# Fitting a nanobody to an AraC/XylS-type helix-turn-helix domain

How does a binder cover oily side chains without stranding the charged ones between them? That is the problem on this mostly helical site of an HTH araC/xylS-type domain-containing protein from Bacillota, where leucine, isoleucine and aromatic rings lie among glutamate, arginine and lysine.

Target sequence: MRIQDIADELYLNANYLSEIFRQHEGLTITDFILREKVGLTKNLLSYSPYSYSEIAAYLGFSSQSHLGKTFKKHTGMTLKQYRDQFGVREF

Starting nanobody: QVQLQESGGGLVQAGGSLRVSCAASGRGPLLYAMAWFRQAPGKEREFLAAMYFSGITVYGDSVRGRFTISRDYAKNSVDLQLDGLRPEDTAVYYCAALRPLQLRLGEENVAYWGQGTQVTVSS

Folding the sequences together gives this model.
């Protein structure tokens, strides 16, 4: 994930972005976005039938492998482990 | 489609407290960051608070530590605790689901709105 991609989406509302980081000292924009992507990945694994590659593409990861490494770094679990433990079976 | 249903509004005396709740329904729960807004008569809709997927919260300046947003995962709800209420807090309070990966807090980034719940603070 690149800062340019974030800036392009948020440029017109820099005040709102600044407010997040004013209220959360020490949080970088890159870390915030990554944490959000991990949180949404958990929800997609739990509540959607999307494949790992579809999740990676939707959230702007360069590959399923990149998503998987990032997810494991932040959660301690693989994508499969998480879906097996927390996934809804009604797919 | 996500459907949002607010509850918990009502009449309360100045200095009192109230808790408003937003239950999400529909397919694929919790695919959105959640926010609260309010609109007083004759005024523009005002951002109050947001809770992101990571658990990070952001508050509008007008609430100054009086309001607290929280998420109840068991109920699939996002609540706003309203403390130290004043007549100026009288408004319709709206729950909102924010478009994913959008960090703008304005109403232009809202994917779905609730119907609103009235909070009236008497002096």
């Amino acid at each position: 994930m690149r800062i340019q991609d974030i800036a392009d989406e948020l440029y017109l509302n820099a005040n709102y972005l600044s407010e997040i980081f004013r209220q959360h000292e020490g949080l970088t924009i890159t870390d915030f976005i990554l944490r959000e992507k991990v949180g949404l990945t958990k929800n997609l694994l739990s509540y959607s039938p999307y494949s790992y590659s579809e999740i990676a593409a939707y959230l702007g990861f360069s590959s399923q492998s990149h998503l998987g490494k990032t997810f494991k770094k932040h959660t301690g679990m693989t994508l499969k482990q998480y879906r097996d433990q927390f996934g809804v079976r009604e797919f | 489609q996500v459907q949002l249903q607010e509850s918990g509004g009502g009449l309360v005396q100045a200095g009192g407290s109230l808790r408003v709740s937003c239950a999400a329904s529909g397919r694929g729960p919790l695919l959105y960051a959640m926010a609260w807004f309010r609109q007083a008569p004759g005024k523009e809709r005002e951002f109050l608070a947001a809770m992101y997927f990571s658990g990070i919260t952001v508050y509008g300046d007008s609430v100054r530590g009086r309001f607290t947003i929280s998420r109840d995962y068991a109920k699939n709800s996002v609540d706003l605790q309203l403390d130290g209420l004043r007549p100026e807090d009288t408004a319709v309070y709206y729950c909102a689901a924010l478009r994913p990966l959008q960090l703008r807090l304005g109403e232009e980034n809202v994917a779905y709105w609730g119907q609103g719940t009235q909070v009236t603070v008497s002096s």

Every structure here, and every gain, loss or tie, is calculated rather than measured. Numbering runs sequentially along each chain, without an antibody scheme. Each mutant carries swaps in the nanobody and is compared with the parent, the best design so far.

## 1. Positions 101 and 105

Would L101->R with L105->E strengthen the grip on the target? No, predicted binding stays roughly where it was, so the parent stays. In CDR3, L101 rests on the target's L59, whereas arginine only grazes its L12 and N13 in a shifted pose. Neither residue at 105 makes steady contact. Losing the L59 contact seems affordable.

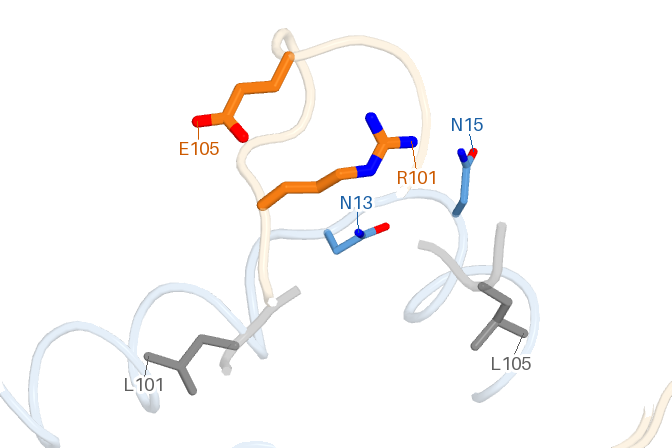
L101->R and L105->E near the target's N13 and N15, with the old binder laid onto the new pose (old side chains gray, new orange, target blue). Here and below, any dashes link polar atoms that lie close in one sampled model; a bond that most other predictions lack is treated as absent in the text.

## 2. Position 56

Does I56->L make the association less stable? No, computed stability is about the same, and the swap is not kept. This CDR2 residue still meets the target's H24 and F32 but lets go of its L27. The isomers apparently offer similarly useful hydrophobic surface.

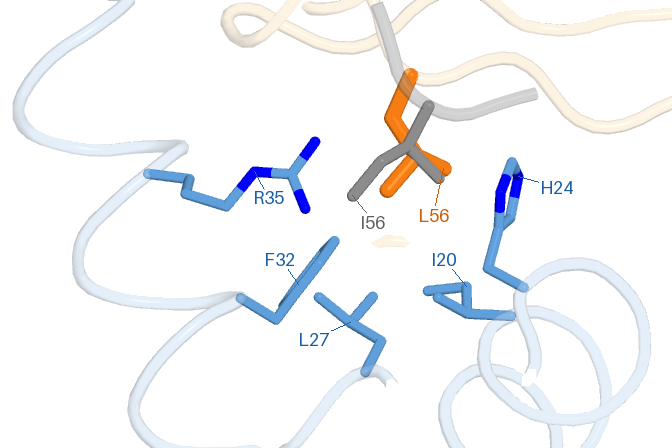
I56->L beside the target's I20, H24, L27, F32 and R35.

## 3. Positions 57 and 101

Compared with the parent, does the mutant with T57->H and L101->R bind better? No, predicted binding declines, and the mutant cannot be placed reliably. In the parent, T57 in CDR2 hydrogen-bonds through its backbone to the target's H24, and L101 touches the target's L59. Arginine was tolerated in mutant 1, which casts suspicion on histidine without isolating it.

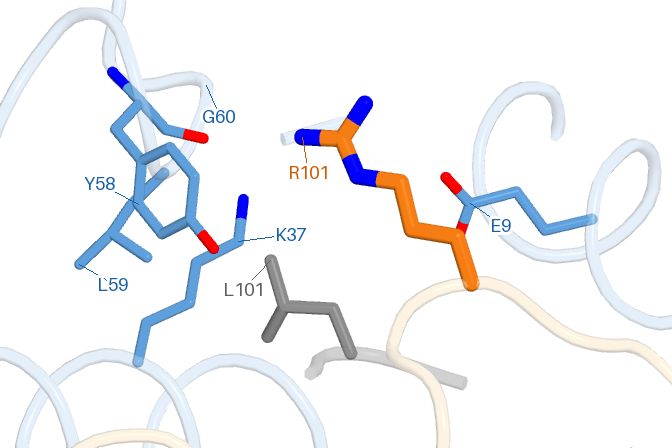
L101->R laid onto the parent's pose, near the target's E9, K37, Y58, L59 and G60.

## 4. Position 53

Up, down or flat: where does F53->L take predicted binding? Up, and this mutant becomes the parent. Leucine keeps this CDR2 position's backbone hydrogen bond to the target's E36 and its contacts with G39 and L40. Elsewhere, the binder's L30 settles against the target's N43, and its R104 reaches the target's L12 and the backbone of Y11. A smaller side chain may let the binder seat more closely.

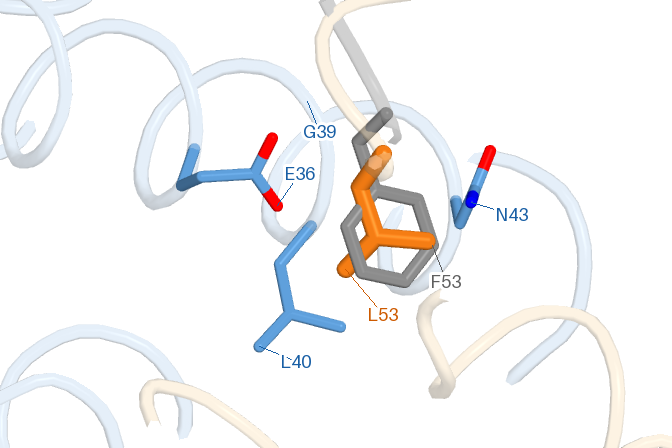
F53->L against the target's E36, G39, L40 and N43.

## 5. Positions 30 and 56

Would L30->I with I56->L be a step backward? No, it is a large predicted step forward, and both swaps are kept. In CDR1, I30 retains the backbone hydrogen bond to the target's N43 and the contacts with N43 and Y47, which the binder's framework Y73 now joins. L56 again keeps the target's H24 and F32 but loses L27. Since I56->L alone was neutral in an earlier parent, isoleucine at 30 may matter more, though the swaps could cooperate.

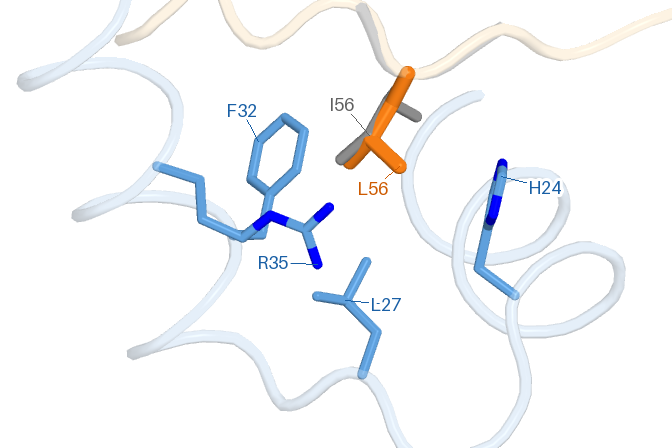
I56->L beside the target's H24, L27, F32 and R35.

## 6. Positions 30 and 56

Would I30->L with L56->F strengthen the grip? No, the predicted grip is much weaker, with no trustworthy pose. The pair removes the isoleucine at the target's N43 and Y47 and puts a ring where leucine met its H24 and F32. Earlier designs docked with L30, so crowding at 56 is plausible but unproven.

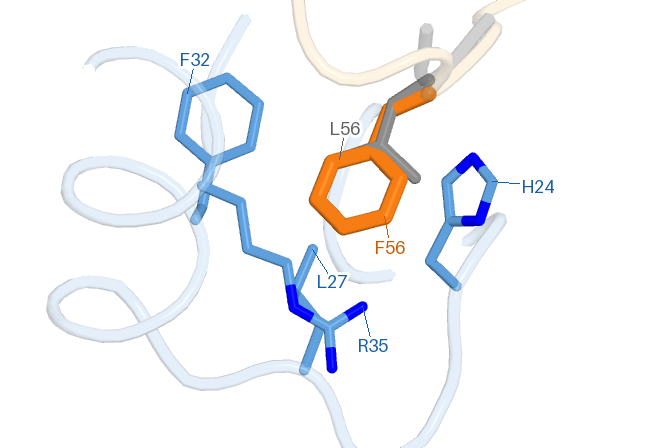
L56->F beside the target's H24, L27, F32 and R35.

## 7. Positions 53 and 98

Do L53->F and L98->F make the association less stable? Yes, far less stable by prediction, and the docking becomes uncertain. Restoring the ring beside the target's G39 and L40 reverses an earlier gain. L98 in CDR3 has no steady target contact, so added bulk there might disturb the loop itself.

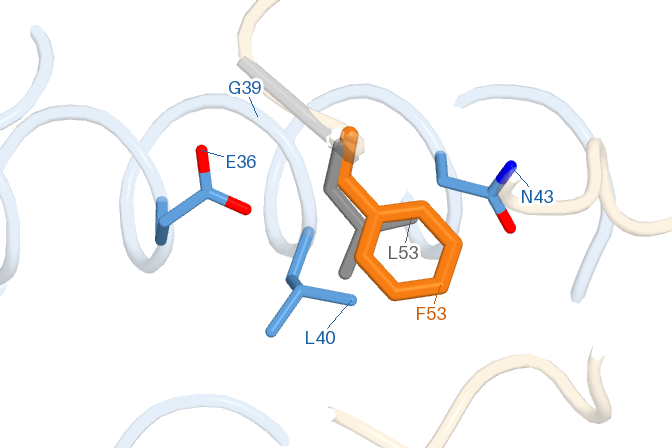
L53->F against the target's E36, G39, L40 and N43.

## 8. Positions 101 and 103

Does binding improve on the parent with L101->H and L103->G? No, it is predicted to fall steeply, and no dependable pose emerges. In this parent, L101 lies against the target's Y11, while L103 brushes its D8 and Y11. Shedding both leucines may leave CDR3 too polar and flexible.

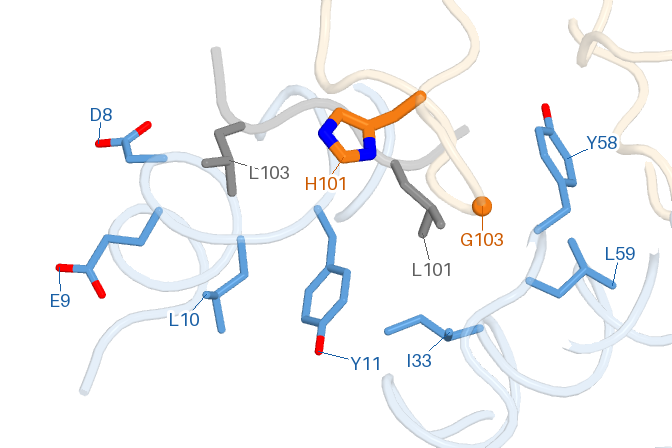
L101->H and L103->G laid onto the parent's pose, near the target's D8, E9, L10, Y11, I33, Y58 and L59.

## 9. Positions 30 and 101

Up, down or flat for I30->D with L101->M? Far down in the prediction, with the binder's placement unresolved. Methionine is a mild substitute for the leucine touching the target's Y11. Aspartate brings a charge where isoleucine met the target's N43 and Y47, making it the likelier cause, though it is not tested alone.

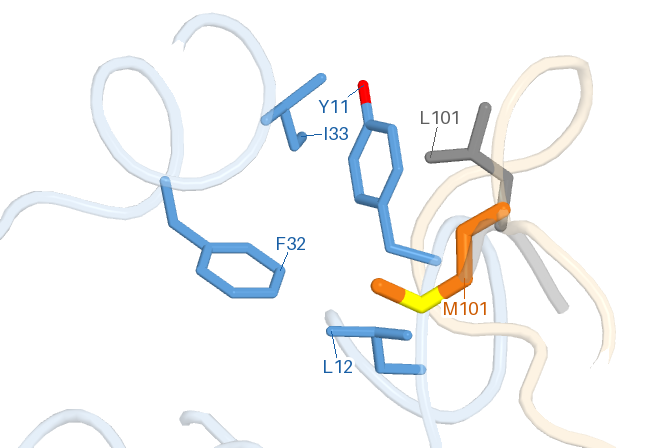
L101->M laid onto the parent's pose, near the target's Y11, L12, F32 and I33.

## 10. Positions 52 and 99

Would Y52->W with R99->K be a step backward? Yes, predicted binding worsens greatly. In CDR2, tryptophan touches the same target residues as tyrosine: I20, F32 and E36. In CDR3, lysine loses arginine's faint contact with the target's L12, while L101 gains one with the target's L10. These small changes do not explain the drop.

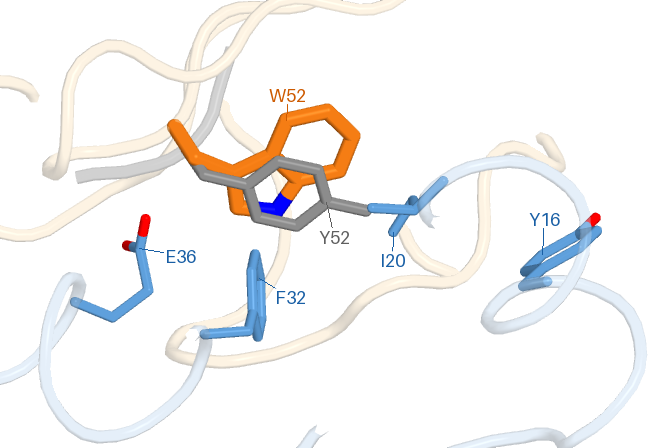
Y52->W among the target's Y16, I20, F32 and E36.

## 11. Position 100

Would P100->A strengthen the grip? No, it weakens the modelled grip sharply. Both residues merely skim the target's Y11, yet the binder's Y73 loses its contacts with the target's N43 and Y47. Proline restricts the backbone, so it probably holds CDR3 in a shape that helps seat the whole binder.

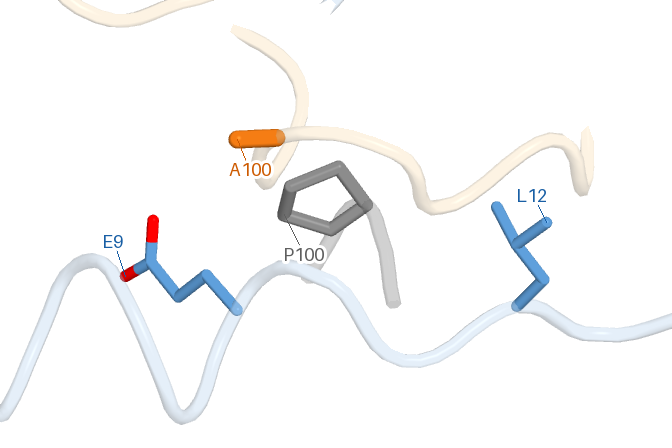
P100->A near the target's E9 and L12.

## 12. Positions 52 and 53

Do Y52->P and L53->M make the association less stable? Yes, computed stability drops a long way, leaving no credible pose. Proline removes the ring covering the target's I20, F32 and E36, and may bend the neighboring backbone that hydrogen-bonds to E36. Methionine's own effect beside the target's G39 and L40 cannot be separated out.

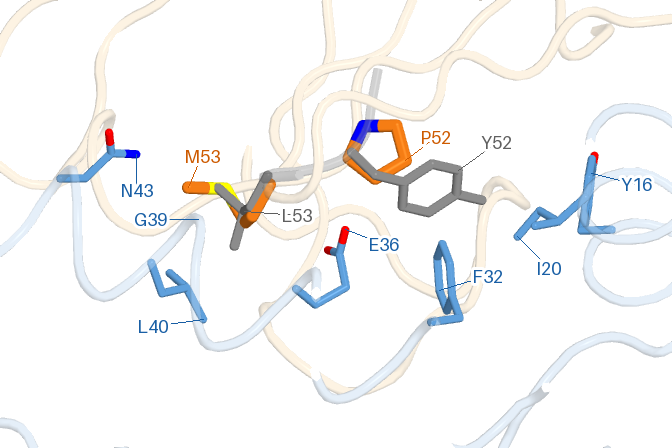
Y52->P and L53->M near the target's Y16, I20, F32, E36, G39, L40 and N43.

## 13. Positions 52 and 104

Is the mutant with Y52->N and R104->N a better binder than the parent? No, it is predicted to be much worse, and its position is unclear. Small, polar asparagine is unlikely to cover the target's I20 and F32 as tyrosine does. R104 in CDR3 only grazes the target's L12 and N13, so losing the ring seems the greater cost.

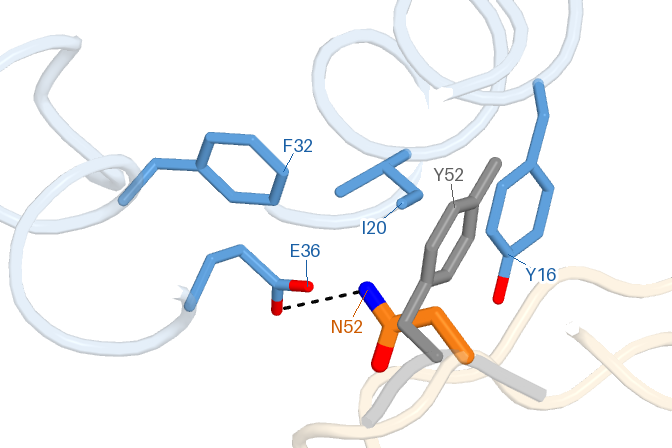
Y52->N among the target's Y16, I20, F32 and E36.

## 14. Positions 33 and 101

Up, down or flat for A33->P with L101->F? Predicted binding goes up, and both swaps enter the parent. Where leucine touched the target's Y11, F101 lies against its I33, E36, K37 and L40. The ring presumably suits both the oily residues and the hydrocarbon stems of the charged ones. In CDR1, P33 lightly meets the target's E36, where alanine had no steady contact, and may share the credit.

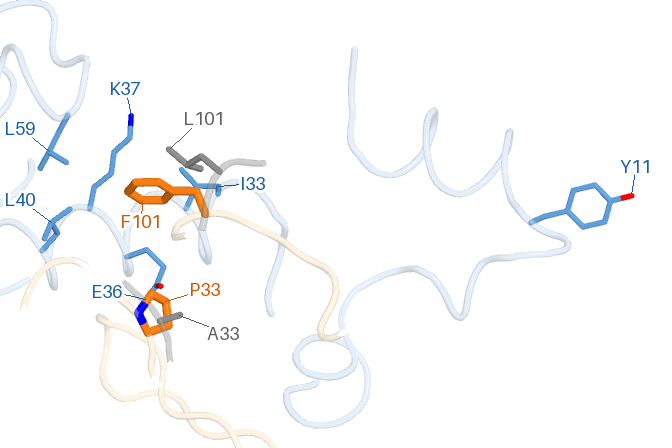
L101->F and A33->P near the target's Y11, I33, E36, K37, L40 and L59.

## 15. Positions 32 and 111

Would Y32->K with A111->D be a step backward? Yes, predicted binding worsens. Neither position, in CDR1 and CDR3 respectively, steadily touches the target before or after. The binder's L31 gains the target's L40 and L44, but the target's N43 loses its packing with I30 and its hydrogen bond with Y73. The new charges may act indirectly by reshaping the loops.

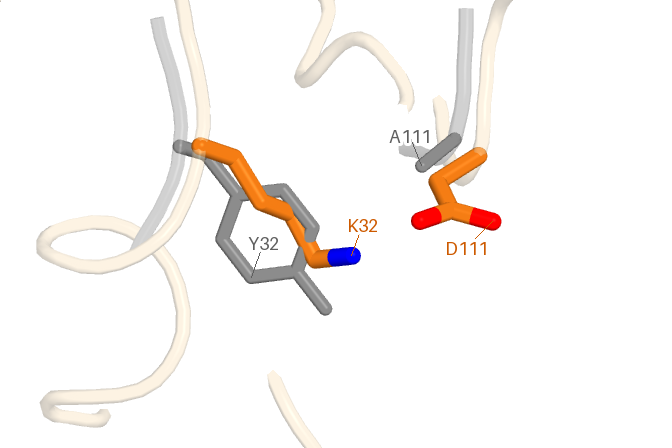
Y32->K and A111->D, with no target residue close enough to draw.

## 16. Positions 101 and 105

Would F101->Y with L105->G strengthen the grip? No, the predicted grip weakens greatly and the pose shifts. Tyrosine leaves the target's I33, E36, K37 and L40 and just brushes its M1 and E9. Glycine loses leucine's light touch on the target's S18 and E19. The binder's L103 also leaves the target's I29 and F32, and Y73 loses its hydrogen bond to N43. A hydroxyl that is costly to bury, a looser loop, or both could be responsible.

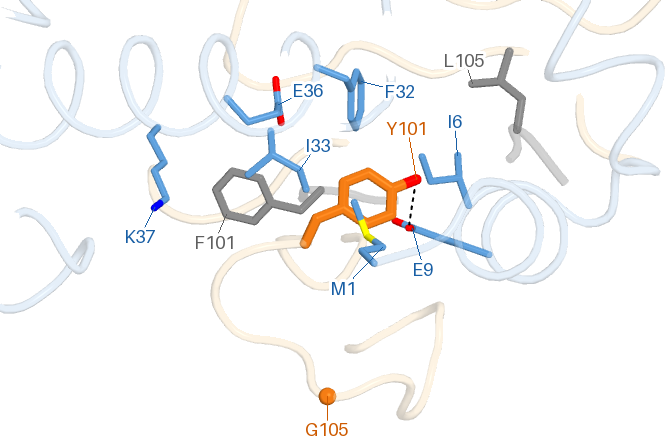
F101->Y and L105->G near the target's M1, I6, E9, F32, I33, E36 and K37.

## What this target wants

The best design is mutant 14, carrying L30->I, A33->P, F53->L, I56->L and L101->F. Its interface is modelled with confidence, and it is predicted to bind far better than the start.

Final nanobody: QVQLQESGGGLVQAGGSLRVSCAASGRGPILYPMAWFRQAPGKEREFLAAMYLSGLTVYGDSVRGRFTISRDYAKNSVDLQLDGLRPEDTAVYYCAALRPFQLRLGEENVAYWGQGTQVTVSS

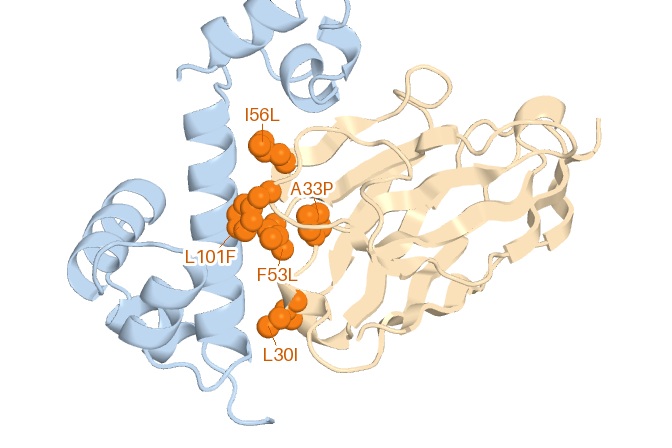
The final complex, with the target pale blue, the binder pale orange and side chains that differ from the start as orange spheres.

The predictions favor a CDR2 with tyrosine at 52 over the target's I20 and F32, leucine at 53 by its L40, and a medium aliphatic residue at 56. Polar contacts frame this core: the binder's L53 backbone and S54 hydrogen-bond to the target's E36, and the backbones of T57 and Y59 bond to its H24 and Q23. Framework D61 and R64, never varied, form salt bridges with the target's R22 and E19 respectively, though each also sits near a like charge.

At the target's N43 and Y47, the favored pairing is the binder's I30 and Y73. In CDR3, the models favor proline at 100, phenylalanine at 101 (introduced alongside P33) against the target's I33 and L40, and leucine at 103 against its F21, I29 and F32.

The single swaps argue against a ring at 53 or alanine at 100. Paired swaps warn, less certainly, against replacing Y52, placing a ring at 56, adding charge at 30, 32 or 111, and trading CDR3 leucines for glycine.